The target was a bacterial protein annotated as calpastatin, possibly a single domain of it.

Target sequence: MAALDRFVEAQSRDYPSVVAELQRGSKRSHWIWYIFPQVAGLGRSETARFYAISTLSEAKAYLAHPLLGARLRECVQLMLCWQPERSAATILGELDAMKLRSSLTLFEAAGGGALFGRAIDGFFEGRRDENTLRIVGLTAPRTK

Starting minibinder, 76 residues: SLEREVEARLEEARKNPNPKPALFMARRLLSLLAAAEDIDPATKARLEGEVKEFIRERFGPERLEEVERLVREEQQ

No experiments were involved: all structures and binding outcomes were computed.

The binder met the target through its first two helices and the loop between them. On helix 1, R9 lay against target V19 and formed a salt bridge with target E74, while E12 touched target Q23 and paired with target R24. In the loop, N16 hydrogen-bonded to the backbone of target Q23, and N18 rested on target W82.

On helix 2, K20 touched target C81, hydrogen-bonded to the backbone of target Q83 and paired with target E85. P21 sat against target C81 and W82, F24 against target E74, Q77, L78 and C81, and M25 against target Q23 and L78. R28 formed another salt bridge with target E74.

All replacements were in the binder. Each mutant was built on and compared with the best design so far, called the working design.

## Mutant 1: E12R+M25Q

The prediction was that E12R+M25Q may render the binder less potent than the starting design. In helix 1, R12 touched target A20 and hydrogen-bonded to target Q23, but replaced the salt bridge to target R24 with a like charge. In helix 2, Q25 hydrogen-bonded to target Q23 but gave up methionine's nonpolar contact with target L78.

Elsewhere, binder R9 and R28 gained hydrogen bonds, while N16 lost its own and K20 lost its contacts with target C81 and E85. The new polar contacts apparently did not cover these losses, although neither replacement could be blamed individually.

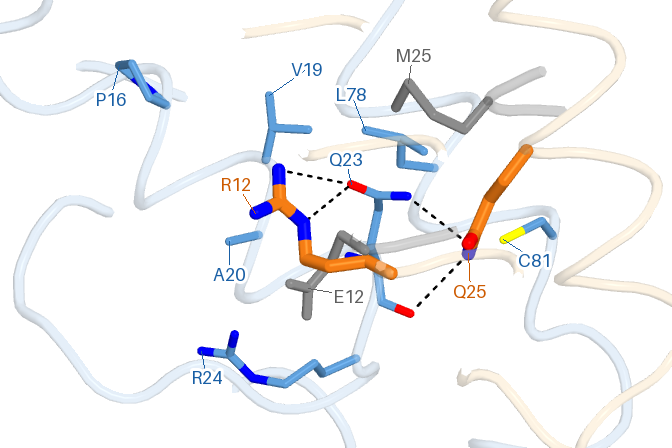
E12R+M25Q near target A20, Q23, R24 and L78, with old side chains in gray, new ones in orange and target residues in blue. Throughout, dashed lines are the polar contacts of just the one model drawn; the description keeps to bonds found in a majority of the models.

## Mutant 2: E12L

For E12L, predicted affinity went down. Glutamate had touched target Q23 and paired with target R24, whereas leucine reached only target A20. A small hydrophobic contact seemed a poor exchange for engaging those two long polar side chains.

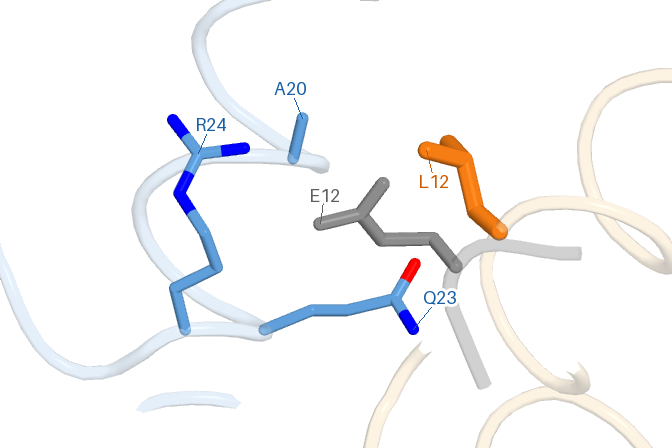
E12L beside target A20, Q23 and R24.

## Mutant 3: E12N+P21H

E12N+P21H rendered the binder far less potent in the prediction. No reliable complex was obtained, so the new contacts were unknown. Asparagine removed the charge that had paired with target R24, and histidine put a larger, polar ring where proline had fitted against target C81 and W82. Either could have contributed.

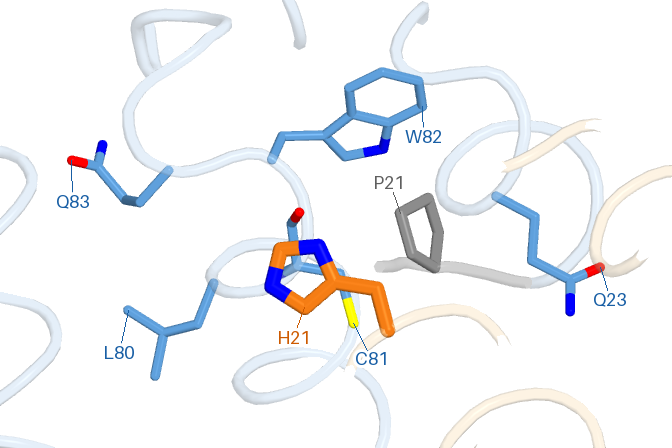
P21H near target Q23, C81 and W82.

## Mutant 4: N18L

The N18L variant showed much poorer predicted binding and could not be placed on the target with confidence. Loop residue N18 had rested on target W82, which might seem a suitable partner for leucine, so that contact did not explain the result. Asparagine often supports turns, and it may have shaped the loop leading into helix 2.

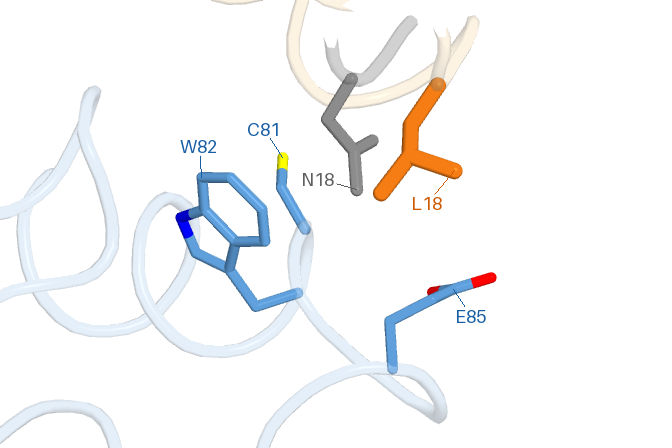
N18L near target C81, W82 and E85.

## Mutant 5: P21Q+F24Y

Carrying P21Q+F24Y, the binder was predicted to bind much less readily. Its position on the target became uncertain. Both replacements added polar groups to the helix 2 face that had covered target L78, C81 and W82: a flexible amide in place of proline, and a hydroxyl on the phenyl ring. Such groups are costly to bury without partners, but this mutant did not separate their effects.

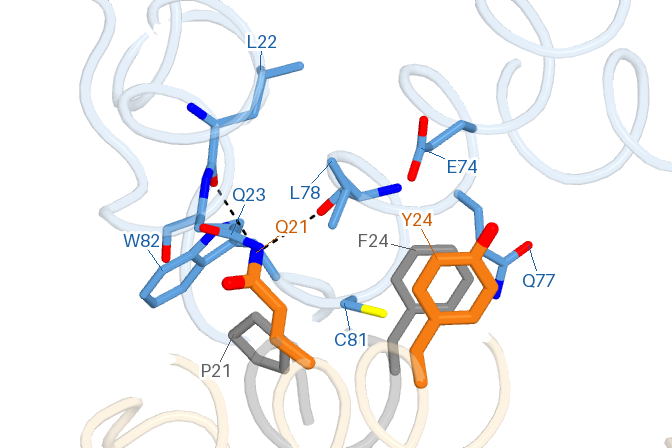
P21Q+F24Y among target E74, Q77, L78, C81 and W82.

## Mutant 6: A26G

With A26G, the binder was predicted to grip the target better. Position 26 in helix 2 made no consistent target contact as either alanine or glycine, so direct contacts did not account for the gain. Glycine usually weakens a helix, but removing the methyl group may have let this one settle differently. The A26G mutant became the working design.

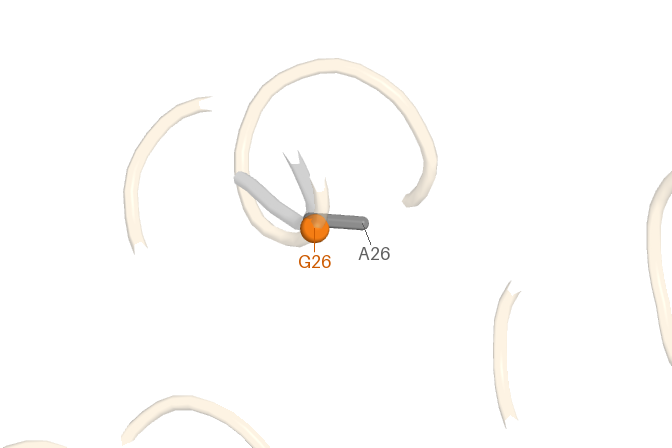
A26G, with no target residue close enough to be drawn.

## Mutant 7: N16M+F24S

Modelling suggested that N16M+F24S may render the binder far less potent than the working design. No dependable binding arrangement emerged. Methionine lacked the amide with which loop residue N16 could bond to the backbone of target Q23. Serine was much too small to replace the ring lying across target Q77, L78 and C81. Both losses were plausible causes.

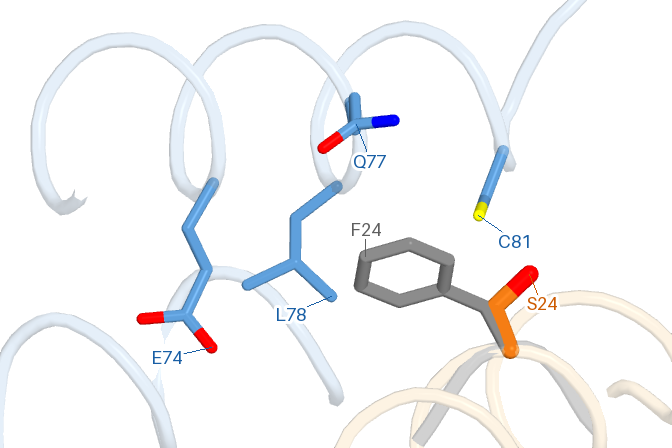
F24S laid onto the earlier design's pose, beside target E74, Q77, L78 and C81.

## Mutant 8: P21Q

Predicted affinity fell sharply for P21Q alone, and the complex was again poorly defined. This replacement was therefore harmful even without F24Y. Proline's compact, nonpolar ring had fitted against target C81 and W82, and it also restrained the backbone near the start of helix 2. Glutamine, like the histidine tried earlier, probably served neither role.

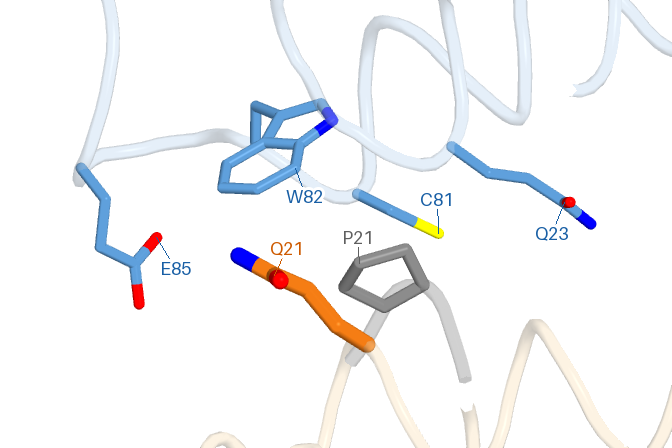
P21Q near target Q23, C81, W82 and E85.

## Mutant 9: A13G+F24L

A13G+F24L made the binder far less potent by prediction, leaving no trustworthy placement. A13 had only grazed target Q23, though glycine could have loosened helix 1. Leucine kept position 24 hydrophobic but offered less surface than phenylalanine to target Q77, L78 and C81. The two effects could not be distinguished.

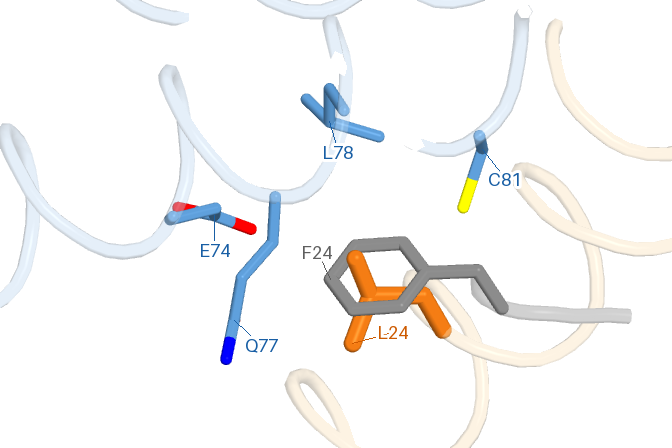
F24L beside target E74, Q77, L78 and C81.

## Mutant 10: R9N

The R9N variant showed poorer computed binding. Arginine had reached from helix 1 to lie against target V19 and pair with target E74. The short, neutral asparagine only brushed target P16, V19, A20 and Q23.

Binder E5 gained a contact with target P16, binder A13 a backbone hydrogen bond with target Q23, and binder M25 a contact with target V19. These evidently did not compensate, suggesting that arginine's reach and charge mattered.

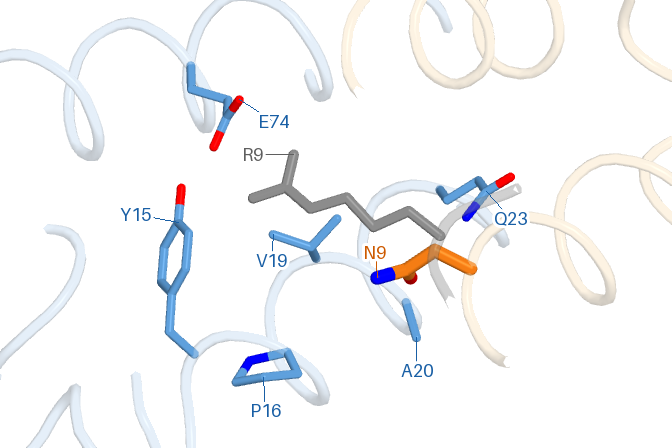
R9N near target P16, V19, A20, Q23 and E74.

## Mutant 11: K20R+F24M

Once K20R+F24M was introduced, the binder was expected to bind far less readily. The model gave no firm position for it. Arginine retained the positive charge suited to target E85, but its broad tip might not have reproduced lysine's fit by target C81 and Q83. Methionine replaced the rigid ring over target L78 with a flexible chain. This mutant alone did not show which mattered.

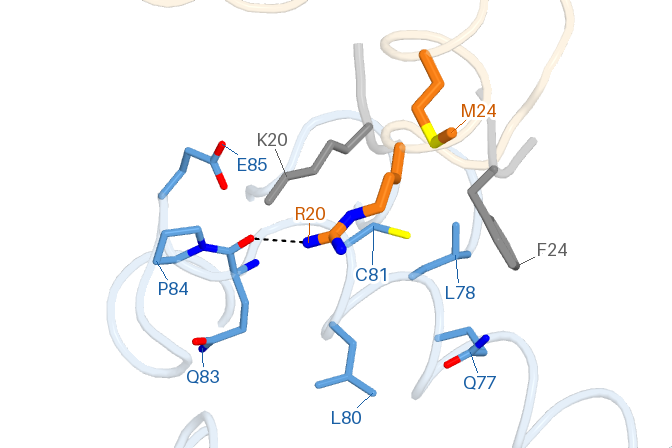
K20R+F24M near target Q77, L78, C81, Q83 and E85.

## Mutant 12: E12R+K20E

With E12R+K20E, the modelled grip on the target was much worse. The new contacts could not be resolved, but both replacements reversed the binder's half of a salt bridge. In the earlier arrangement, R12 would have faced target R24 and E20 would have faced target E85. Repulsion at one or both sites was a likely explanation.

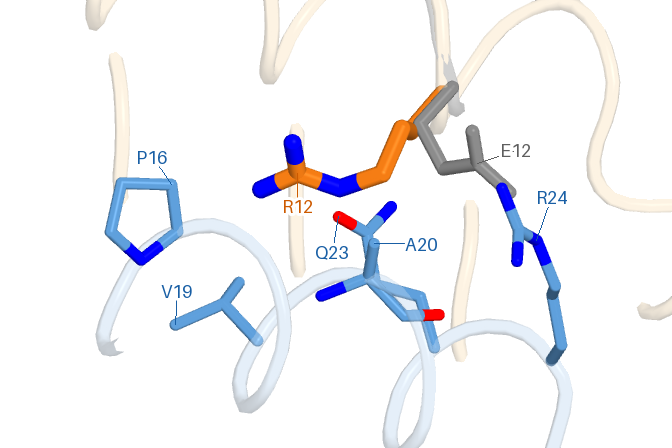
E12R laid onto the earlier design's pose, near target A20, Q23 and R24.

## Mutant 13: E12F+A13N

The calculations indicated that E12F+A13N may render the binder more potent than the working design. F12 lost the salt bridge but, unlike the earlier leucine, kept contact across target A20, Q23 and R24. A flat aromatic ring can lie well against glutamine and arginine side chains. N13 hydrogen-bonded to target Q23, which alanine had scarcely reached.

Binder P21 also gained contact with target Q23, while binder N16 lost its hydrogen bond to that residue's backbone. The improvement could be credited only to the pair. Both replacements joined A26G in the working design.

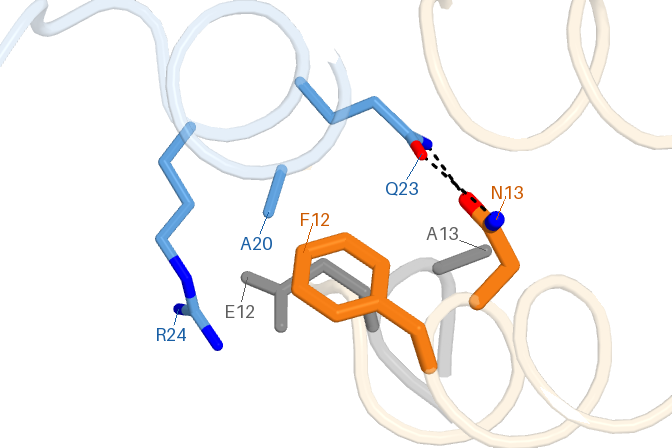
E12F+A13N beside target A20, Q23 and R24.

## Mutant 14: N13Q

For N13Q, predicted affinity dropped steeply. Glutamine kept the amide but added a methylene group, and the hydrogen bond to target Q23 gave way to a marginal contact. Binder K20 also moved onto target W82, losing its contact with target C81 and its bond to the Q83 backbone. Side-chain length at position 13 thus appeared to affect how the wider interface was seated.

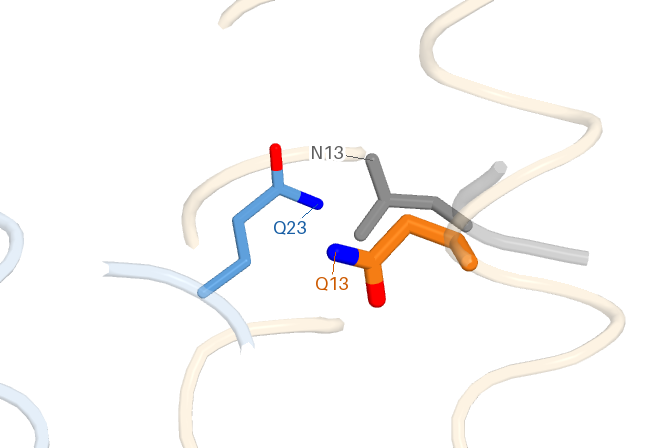
N13Q beside target Q23.

## Mutant 15: F24M

F24M alone rendered the binder far less potent in the model, with no credible complex. Methionine was therefore damaging even without K20R, and hydrophobicity was not sufficient here. Together with the mutants containing serine, leucine or tyrosine, this suggested that the surface formed by target Q77, L78 and C81 preferred a broad, rigid ring with no added polar group.

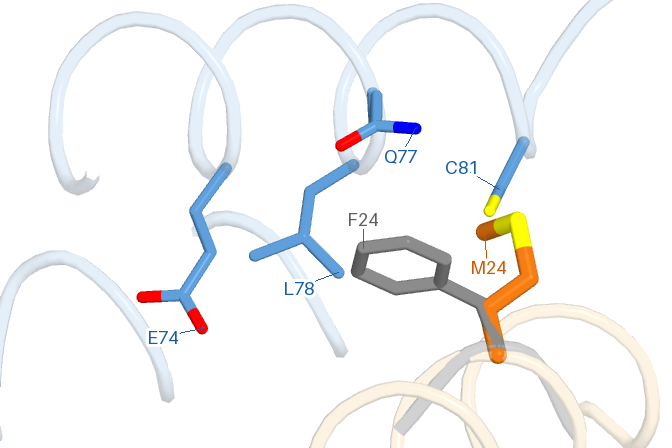
F24M laid onto the earlier design's pose, beside target E74, Q77, L78 and C81.

## Mutant 16: K20E+R27G

The K20E+R27G variant showed much poorer predicted binding, and it adopted a different orientation. K20 had hydrogen-bonded to the backbone of target C81 and Q83 and paired with target E85. E20 instead hydrogen-bonded to target Q23. R27 had only skimmed target Q77, and G27 made no lasting contact. The charge reversal probably displaced the binder, although another glycine in helix 2 could also have contributed.

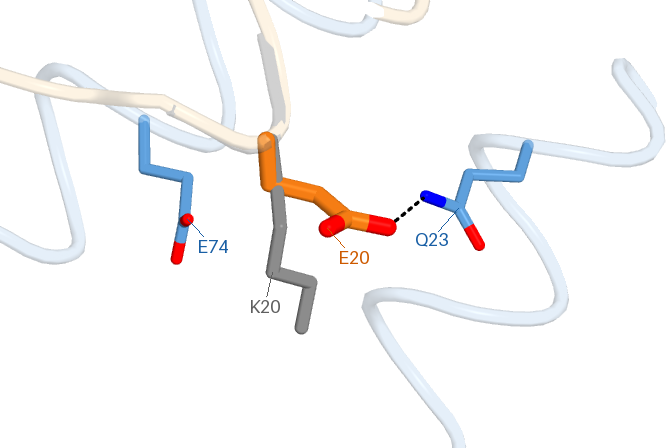
K20E with the old binder laid onto the new pose, near target Q23 and E74.

## Final design and target preferences

The best design carried E12F+A13N+A26G. It was predicted to bind far better than the starting design, and its interface was modelled with confidence.

Final sequence: SLEREVEARLEFNRKNPNPKPALFMGRRLLSLLAAAEDIDPATKARLEGEVKEFIRERFGPERLEEVERLVREEQQ

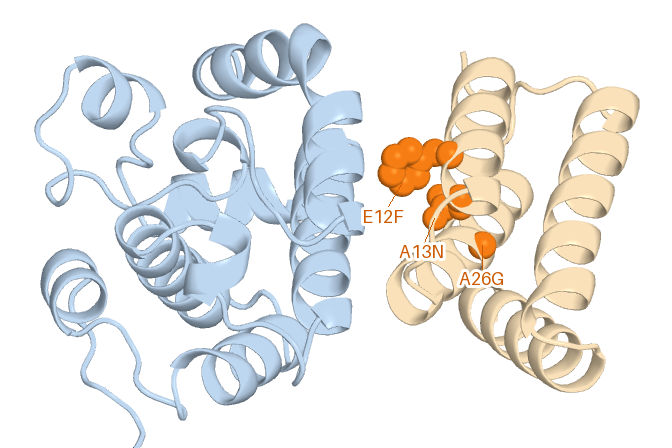
The whole final complex, with the target in pale blue, the binder in pale orange and the side chains that differ from the start as orange spheres.

The predictions favored a nonpolar core on binder helix 2: phenylalanine at 24 over target Q77, L78 and C81, and proline at 21 against target C81 and W82. M25 adjoined this core at target L78 but was never varied alone. Around it, they favored long, positive side chains, with R9 reaching target E74 and K20 reaching target E85 and the nearby backbone. R28 also paired with target E74, though it went untested.

Near target Q23 and R24, the favored combination was an aromatic ring at binder position 12 and a short amide at 13. Asparagine was preferred at 18, beside target W82, and glycine at 26, for reasons the contacts left open.

The predictions argued against replacing F24 or P21, shortening R9, lengthening N13, placing leucine at 12 or 18, and setting like charges opposite target R24 or E85. Even conservative replacements fared badly at 13 and 24, suggesting that this target required the right shape as well as the right chemistry.